Designing an antibody Fv against a MoaD/ThiS family protein

Target, a MoaD/ThiS family protein from Bacillales (possibly one domain of it): MVIKVFATFRQIVKGKQVSVEFKDGQTIGQLLQSLIEQFPAFQNELFDEENQLHQHVHVFINGKNIIHGQGLDTILSETDEVALIPPVGGG

Starting Fv: VH: QVQLVQSGAEVKKPGASVKVSCKASGYTFGIDPIHWVRQAPGQGLEWMGWILPFFGMTNYAQKVQGRVTMTADTSTSTAYMDLRSLRSDDTAVYYCARDLYLISLDVWGQGTTVTVSS VL: DIVMTQTPLSLSVTPGQPASISCKSSQSLVDPNGNTYLYWYLQKPGQPPQLLIYEVSNRFSGVPDRFSGSGSGTDFTLKISRVEAEDVGIYYCMQDKLNSATFGQGTKVEIK

Predicted structure:
């Protein structure tokens, strides 16, 4: 599964996207755990101390924010496009 | 048919500012970055920066950092580039272009000529 | 910043003959997942740039098969198997690996 990344997340993956292990029918939450296994820095970038998605981190599937659907429980297919956008900078 | 249509030519004096618009149509404007690239007469392409329209997130080339502001209005599908404190070496054609990730800059605006002269 | 260096800066080609343009980057354009952020653009006289090749070797939609890209790491080549009159213009390589983009100096291709 390919994950598109932006801004400061590009510094973590050293590029504009990353491939992570995926099985058809996994959730976006499971995909993000696979991302963290590959890039541990994402743990604190994506999730707060209560292990909840940071309020201003945006996760998009096919151009739609997951918060308007099933959130982290949203089920993915092989053809889905995933994007991670960090918080809009403090300034 | 994806299109980027830019505002018309501008003639400015040194010290003024210019705001170029780039109106998108034929796709969902917002999550794909818009880049600005300029070309001085007889010179190569010079990247100026990008904006991620839905979030207002920007990244500027060092040469124009501090003088440029890129903005977007998602309700009108329009990106803007505002360049301040103009100098004669800012005379160029200014292009906007859509960033389609690994395909990169797949659609370009027609260009906006900005002439800075005393 | 990643510097992109093109050679030659100018080419004069007999119609129907091949052309080759080299592009070298100051750093690897390959990411840890194997993506290579190298692109080729053509700017025809009086026109905005247009995308020819994305990710080293992929022809963009509508680009004739006489255009081909190759290379790896830091060394890349654009080839035109048979130059036609409509191929006249300035060719740019470009990288956009991280949050910024840089263009090569351009290679002007003319028909002699």
């Amino acid at each position: 599964m390919v994950i598109k990344v932006f801004a400061t997340f590009r510094q973590i993956v050293k590029g504009k996207q990353v491939s992570v292990e995926f099985k058809d029918g996994q959730t976006i939450g499971q995909l993000l755990q696979s991302l963290i296994e590959q890039f541990p820095a994402f743990q604190n970038e994506l999730f707060d101390e209560e292990n909840q998605l940071h309020q201003h981190v945006h996760v998009f599937i096919n151009g739609k924010n997951i918060i308007h659907g099933q959130g982290l429980d949203t089920i993915l297919s092989e053809t889905d496009e995933v994007a991670l956008i960090p918080p809009v900078g403090g300034g | 048919q994806v299109q980027l249509v830019q505002s018309g030519a501008e003639v400015k004096k040194p010290g003024a500012s210019v705001k170029v618009s780039c109106k998108a149509s034929g796709y969902t404007f917002g999550i794909d970055p818009i880049h600005w690239v300029r070309q001085a007469p007889g010179q190569g392409l010079e990247w100026m920066g990008w904006i991620l329209p839905f979030f207002g997130m920007t990244n500027y080339a060092q040469k124009v950092q501090g003088r440029v502001t890129m903005t977007a209005d998602t309700s009108t599908s329009t990106a803007y580039m505002d360049l301040r404190s103009l100098r004669s070496d800012d005379t160029a054609v200014y292009y906007c272009a859509r960033d389609l990730y690994l395909i990169s800059l797949d659609v370009w605006g027609q260009g906006t000529t900005v002439t800075v002269s005393s | 910043d990643i510097v992109m260096t093109q050679t030659p800066l100018s080419l004069s080609v007999t119609p129907g003959q091949p052309a080759s343009i080299s592009c070298k980057s100051s750093q690897s354009l390959v990411d840890p997942n194997g993506n290579t952020y190298l692109y080729w653009y053509l700017q025809k006289p009086g026109q905005p740039p247009q995308l020819l090749i994305y990710e080293v070797s992929n022809r963009f939609s509508g680009v004739p098969d006489r255009f081909s890209g190759s290379g790896s790491g830091t060394d890349f080549t654009l080839k035109i198997s048979r130059v036609e009159a409509e191929d006249v213009g300035i060719y740019y390589c470009m990288q956009d690996k991280l949050n910024s983009a840089t263009f090569g100096q351009g290679t002007k291709v003319e028909i002699k």

The site includes a largely nonpolar patch (F6, A7, H58, F60, I85, V88), a basic and polar stretch from R10 to S19, and a region around V2, K4 and E81. The heavy chain (HC) initially covers the patch, while the light chain (LC) follows the polar stretch. Residues without an HC or LC label belong to the target, and numbering is sequential along each chain, not by an antibody scheme.

All structures here are computed, so every effect on binding is a prediction, not a measurement. Each mutant is made from, and compared with, the best design so far, called the reference.

Mutant 1. What do the swaps HC L102N/LC D31E do to the starting Fv? Result: The mutant underperforms in silico and is dropped. In the reference, HC L102 rests against Q17, and LC D31 skims K14 through Q17. One swap makes a nonpolar contact polar and the other lengthens an acid, but without a reliable model of the new complex, neither can be singled out.

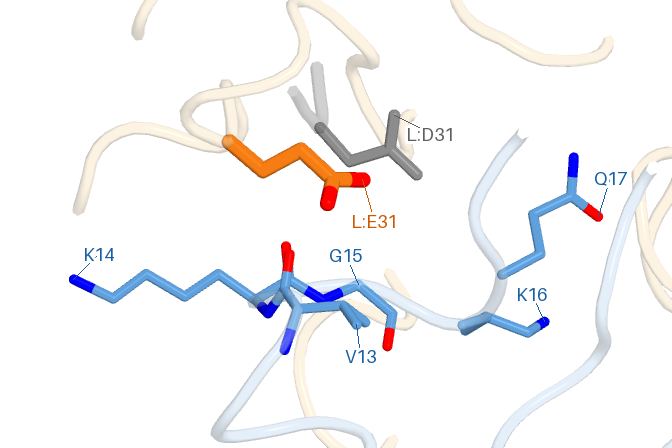
LC D31E near target V13 through Q17, with the old side chain gray, the new one orange and the target's residues blue. Here and below, any dashes link polar atoms that lie close in one sampled model; the text follows the consensus of the predictions, so the two can differ.

Mutant 2. How does HC M57L/HC Y101W compare? Result: Predicted affinity is about the same, and the reference stays. HC L57 keeps the methionine's contact with A7 but loses P86, and HC F55 leaves V88. HC W101 retains K4 and F6, spreads its larger ring to K16 and Q17, and hydrogen-bonds to Q17. These gains and losses may cancel.

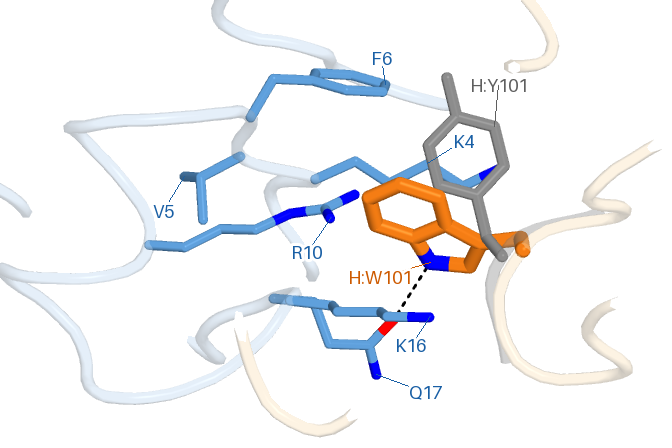
HC Y101W among target K4, F6, K16 and Q17.

Mutant 3. What follows from LC N35F alone? Result: It is predicted to weaken binding and is not kept. LC N35 lies against Q17, and the mutant cannot be placed on the target with confidence. A bulky ring with no hydrogen-bonding groups plausibly suits this glutamine less well than a small amide does.

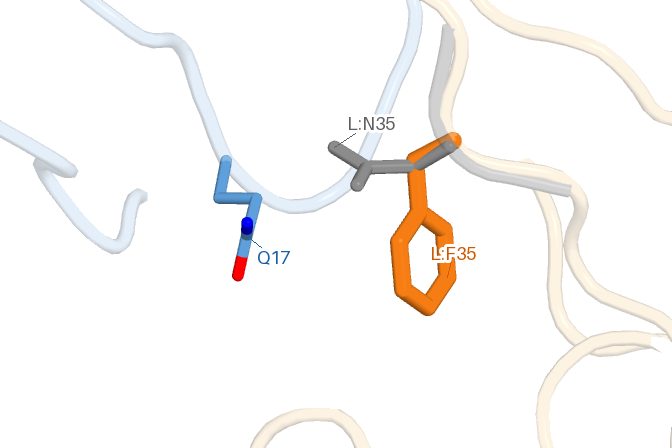
LC N35F beside target Q17, with the mutant superimposed on the reference pose.

Mutant 4. How does HC F54W/LC N99Y fare? Result: It comes out behind in the prediction, leaving the reference in place. HC F54 normally meets F60, while LC N99 sits against A7 and hydrogen-bonds to its backbone and to R10. Both swaps add bulk and either might disturb the fit, but the new arrangement is too uncertain to tell.

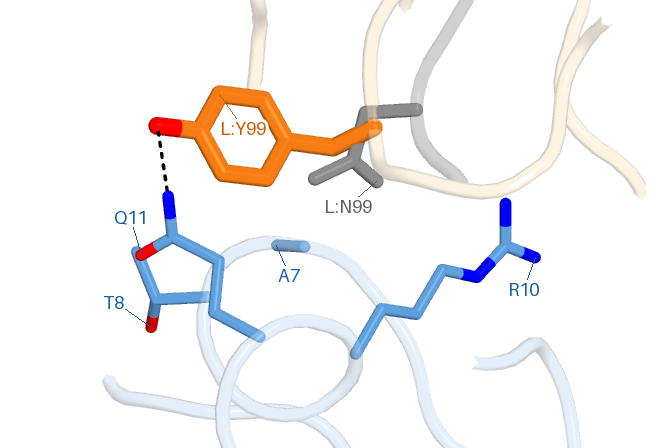
LC N99Y near target A7, T8, R10 and Q11.

Mutant 5. What is the effect of LC Y37R? Result: Predicted affinity falls, so the tyrosine stays. Its ring lies over G15 and K16, and it hydrogen-bonds to the K16 backbone. No dependable structure emerges for the mutant complex. Arginine removes the ring and brings positive charge near a lysine, either of which could account for the loss.

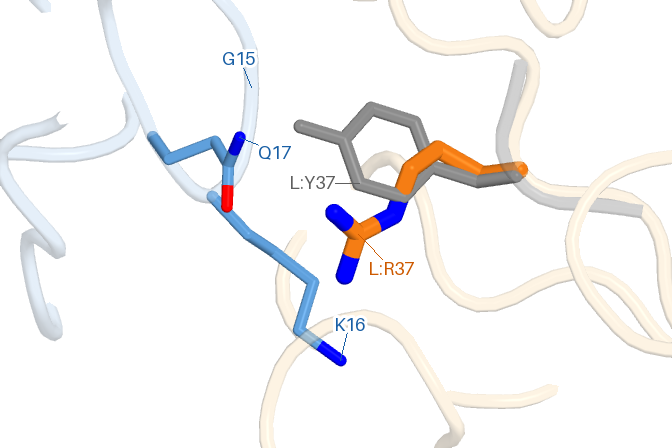
LC Y37R by target G15, K16 and Q17, with the mutant overlaid on the reference pose.

Mutant 6. Where does HC Y101F/LC D96E land? Result: It draws level in the prediction and is not adopted. Without its hydroxyl, the HC 101 ring keeps K4 and trades F6 for E81. LC E96, though longer than aspartate, preserves the salt bridge to K16. Q17 also gains a hydrogen bond from LC N35 and contact with LC Y37, for no apparent net benefit.

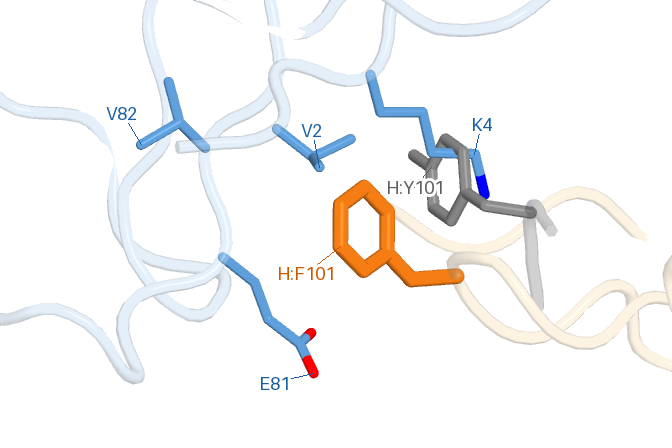
HC Y101F near target V2, K4, E81 and V82, with the earlier binder overlaid on the new pose.

Mutant 7. What happens with HC L102Q/LC K97V? Result: The pair underperforms in silico and is set aside. Glutamine replaces the leucine that leans on Q17, and a short, branched valine replaces a lysine that only grazes K14 through K16. The mutant's binding position is unresolved, so contacts cannot explain the outcome.

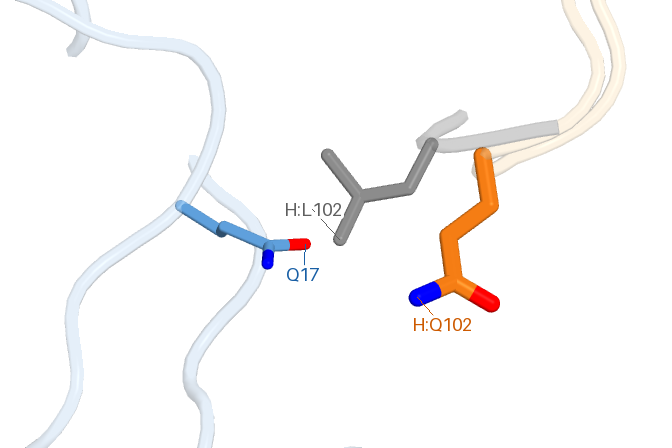
HC L102Q next to target Q17.

Mutant 8. How does the Fv respond to LC D31W/LC N33Y? Result: These swaps are predicted to weaken binding, and neither is kept. LC D31 sits at the fringe of K14 through Q17, and LC N33 touches V18. Two large rings may crowd this loop or alter its shape, though there is no trustworthy model of the complex to confirm it.

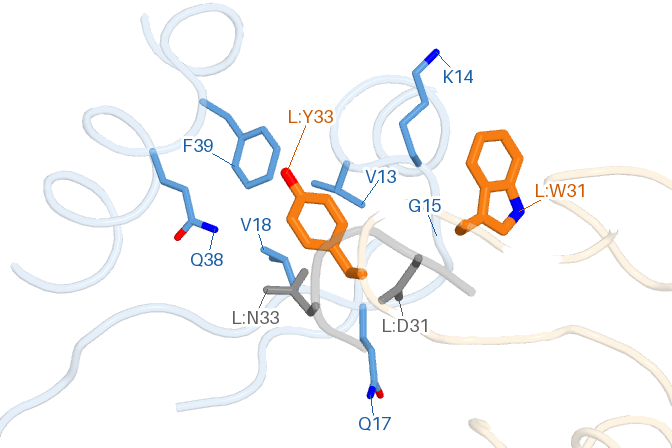
LC D31W/LC N33Y near target K14, Q17, V18 and Q38.

Mutant 9. What about LC N33D? Result: Predicted affinity holds steady, and the reference is unchanged. Aspartate, nearly the same shape as asparagine, keeps the V18 contact and adds hydrogen bonds to the backbone and side chain of S19. The cost of stripping water from a charged group may offset them.

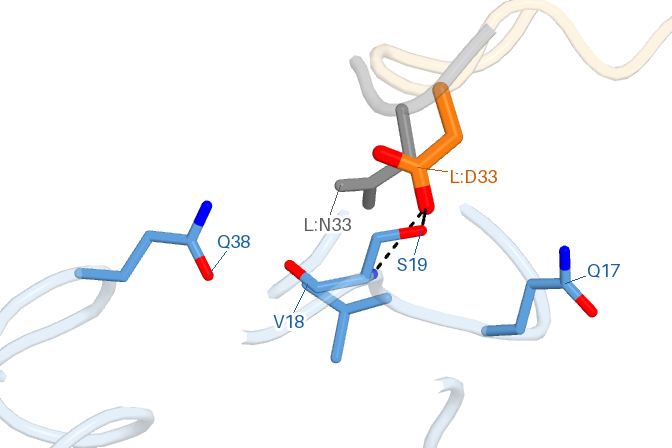
LC N33D beside target Q17, V18, S19 and Q38.

Mutant 10. What does LC D31E/LC L98H bring? Result: The mutant comes out behind in the prediction and is discarded. LC L98 lies along R10 and K14, with its backbone hydrogen-bonded to R10. Histidine may fit their long carbon chains less well, but the new contacts cannot be read reliably. The peripheral LC D31E, also present in mutant 1, could equally be responsible.

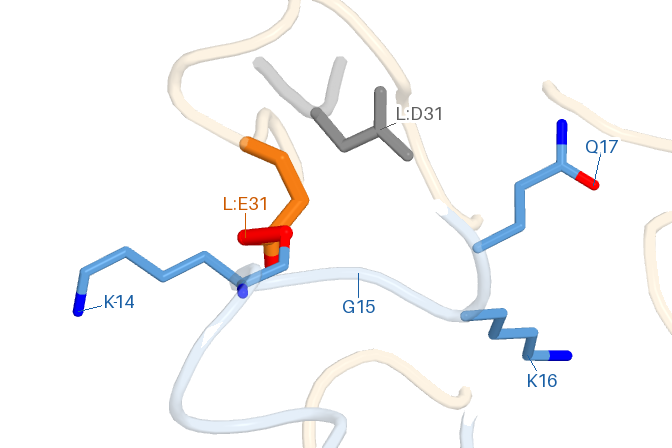
LC D31E alongside target K14 through Q17.

Mutant 11. How does LC N99Y do on its own? Result: Predicted affinity falls, and the asparagine remains. This swap is therefore unfavorable even without its partner from mutant 4. The complex is again poorly defined, but a long aromatic side chain probably cannot reproduce the compact amide's hydrogen bonds to R10 and the A7 backbone.

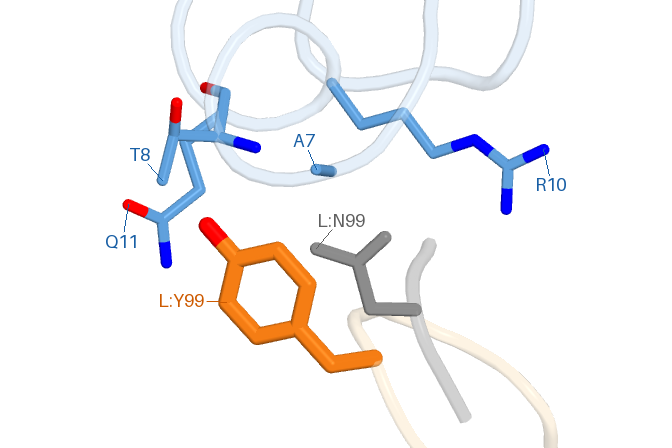
LC N99Y with target A7, T8, R10 and Q11.

Mutant 12. What comes of LC L98I? Result: It performs about equally in silico and is not carried forward. Isoleucine keeps the K14 contact and the hydrogen bond to R10, which comes from the binder's backbone. Packing against R10 disappears, as does the contact between HC F55 and V88, suggesting that neither is decisive here.

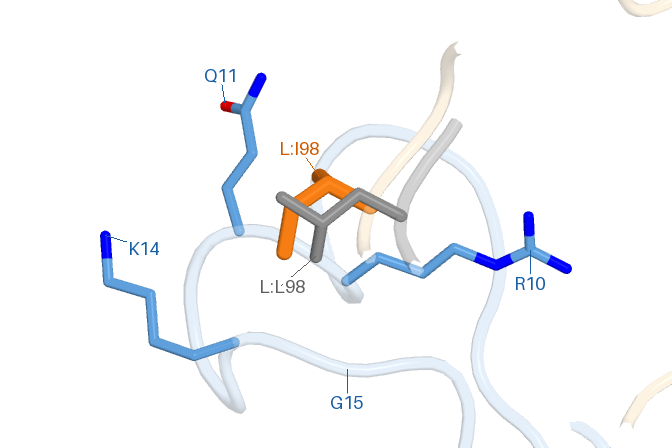
LC L98I near target R10, Q11, K14 and G15.

Mutant 13. How does HC P33E/HC L102R compare? Result: It outperforms the reference in silico by a wide margin and replaces it. HC E33 keeps the proline's contact with F6 and adds a salt bridge to R10, while HC R102 meets V2 instead of Q17. HC Y101 leaves F6, reaches E81 and hydrogen-bonds to the V2 backbone, and LC N35 bonds to the Q17 backbone. HC M57 loses A7, and LC L98 loses its backbone bond to R10. Pairing an acid with R10 is an appealing explanation, but the two swaps are not tested separately.

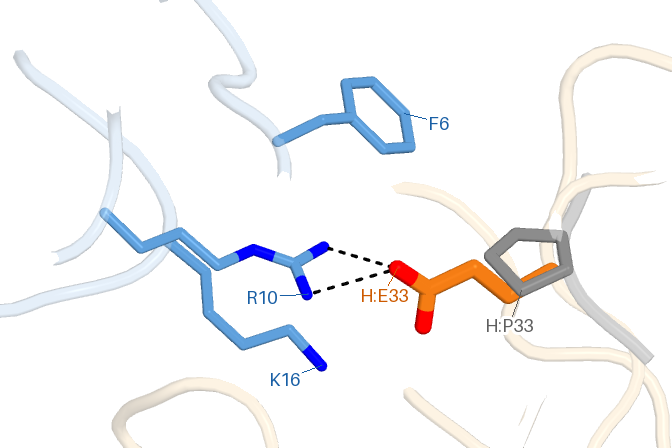
HC P33E among target F6, R10 and K16.

Mutant 14. What is the effect of HC I31F/LC N33I? Result: The pair is predicted to weaken binding and is dropped. HC F31 still meets F60, but nearby HC E33 loses F6, HC L52 loses I85 and HC F55 loses V88. LC I33 touches Q17, V18 and S19 but lacks the asparagine's hydrogen bond to the S19 backbone. These losses apparently outweigh a new bond from the LC D96 backbone to K16.

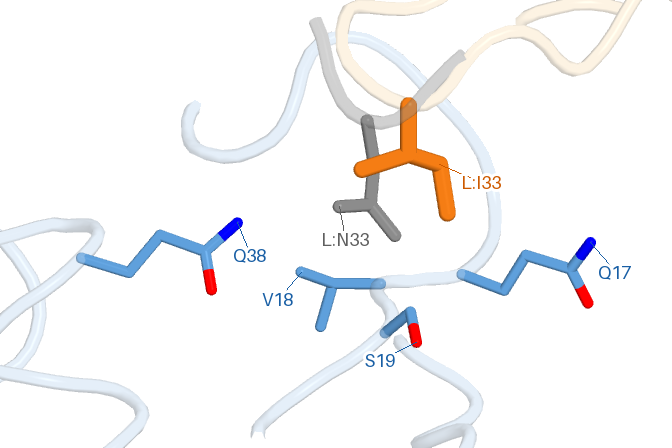
LC N33I beside target Q17, V18, S19 and Q38.

Mutant 15. Where does HC I31T/LC N99D land? Result: Predicted affinity falls sharply, and the reference stands. HC T31 stays against F60, though with less nonpolar surface. LC D99 loses the asparagine's hydrogen bonds to A7 and R10 and scarcely reaches either, so an acid near an arginine does not guarantee a salt bridge. LC N33 also loses its S19 backbone bond, and LC L98 its packing against R10. Both swaps may contribute.

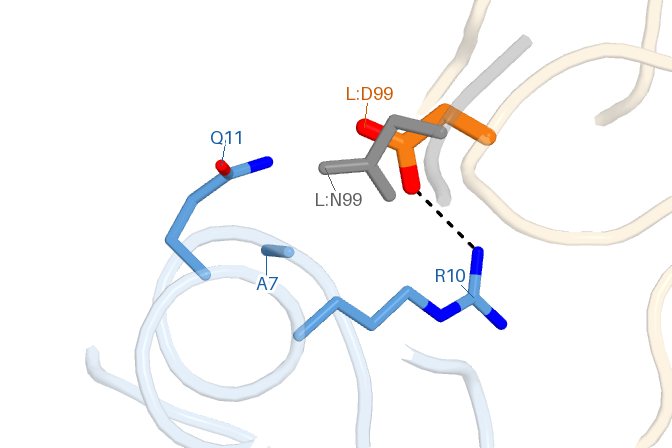
LC N99D near target A7, R10 and Q11.

Mutant 16. What does HC I31V do alone? Result: It underperforms in silico, so isoleucine stays. Valine, one carbon smaller, still touches F60. Elsewhere, the LC D96 backbone gains a hydrogen bond to K16, and LC N33 loses its bond to the S19 backbone. Isoleucine may fill the space by F60 better and help seat the Fv, although the contacts do not settle this.

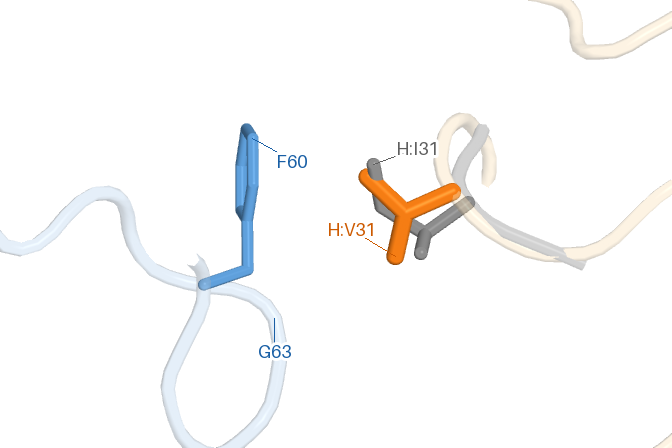
HC I31V next to target F60 and G63.

Mutant 17. How does HC Y101F fare by itself? Result: Predicted affinity rises, and this becomes the reference. The tyrosine's hydrogen bond to the V2 backbone and its E81 contact give way to packing against V2 and Q17, with K4 retained. HC M57 regains A7 and the LC D96 backbone bonds to K16, while LC N35 loses its Q17 backbone bond. The ring may settle more freely without a hydroxyl to satisfy. The tie in mutant 6, which included LC D96E and lacked HC P33E/HC L102R, suggests that the benefit depends on context.

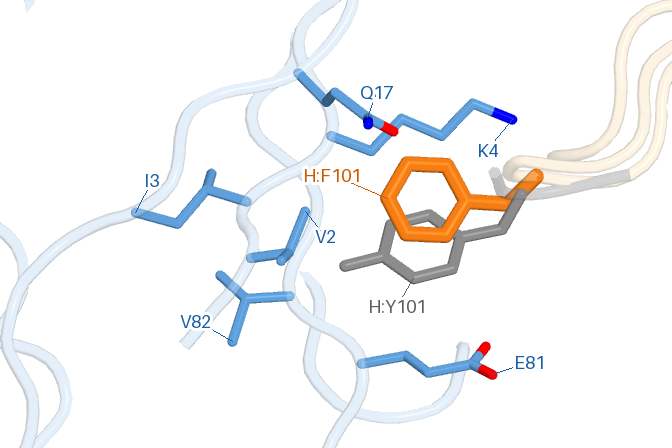
HC Y101F among target V2, K4, Q17, E81 and V82.

Mutant 18. What follows from HC L100S? Result: It is predicted to strengthen binding and is carried forward. The leucine has no consistent contact with the target, whereas HC S100 hydrogen-bonds to K4 through its backbone. HC D99 gains a salt bridge to K4, and HC F101 shifts from V2 to E81 and V82. HC R102 also leaves V2, and LC N33 loses a hydrogen bond to Q38. The smaller residue probably acts indirectly, letting the loop rearrange around K4.

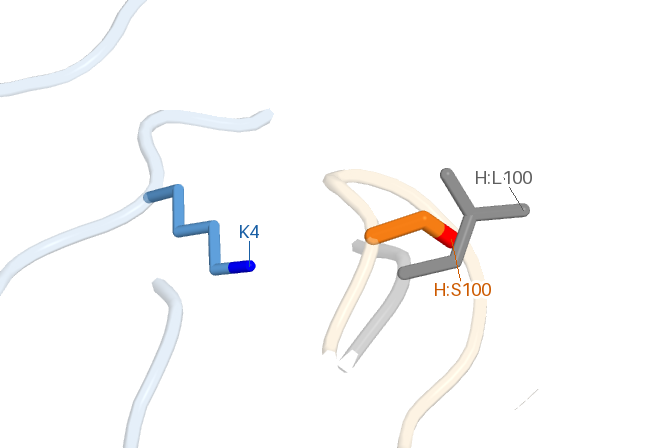
HC L100S beside target K4.

The best design carries HC P33E/HC L100S/HC Y101F/HC L102R with an unchanged LC. It comes out far ahead of the start in the prediction, with a confidently modeled interface.

Final Fv: VH: QVQLVQSGAEVKKPGASVKVSCKASGYTFGIDEIHWVRQAPGQGLEWMGWILPFFGMTNYAQKVQGRVTMTADTSTSTAYMDLRSLRSDDTAVYYCARDSFRISLDVWGQGTTVTVSS VL: DIVMTQTPLSLSVTPGQPASISCKSSQSLVDPNGNTYLYWYLQKPGQPPQLLIYEVSNRFSGVPDRFSGSGSGTDFTLKISRVEAEDVGIYYCMQDKLNSATFGQGTKVEIK

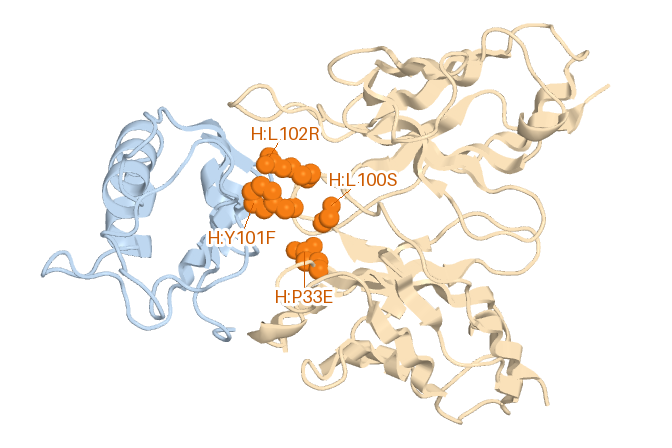
The final complex, with the target pale blue, the binder pale orange and the side chains that differ from the start as orange spheres.

Against this target, the predictions favor nonpolar packing bordered by matched charges. HC I31, HC L52, HC F54, HC F55 and HC M57 cover the patch around F6, F60 and I85, with isoleucine preferred to valine at HC 31. Acids meet the target's bases: HC E33 pairs with R10, HC D99 with K4 and K16, and LC D96 with K16. HC R102 pairs with E81 in the final model, though its contribution is not separated from that of HC E33. In that setting, a small serine at HC 100 and a phenylalanine at HC 101 suit the surface around K4.

Along the polar stretch, the predictions favor keeping LC N35, LC Y37 and LC N99 for their hydrogen bonds, asparagine or aspartate at LC 33, and leucine or isoleucine at LC 98. They disfavor phenylalanine at LC 35, arginine at LC 37 and tyrosine at LC 99. Larger residues at LC 31, bulky or nonpolar ones at LC 33, aspartate at LC 99 and amides at HC 102 also warrant caution, although that evidence comes only from paired swaps.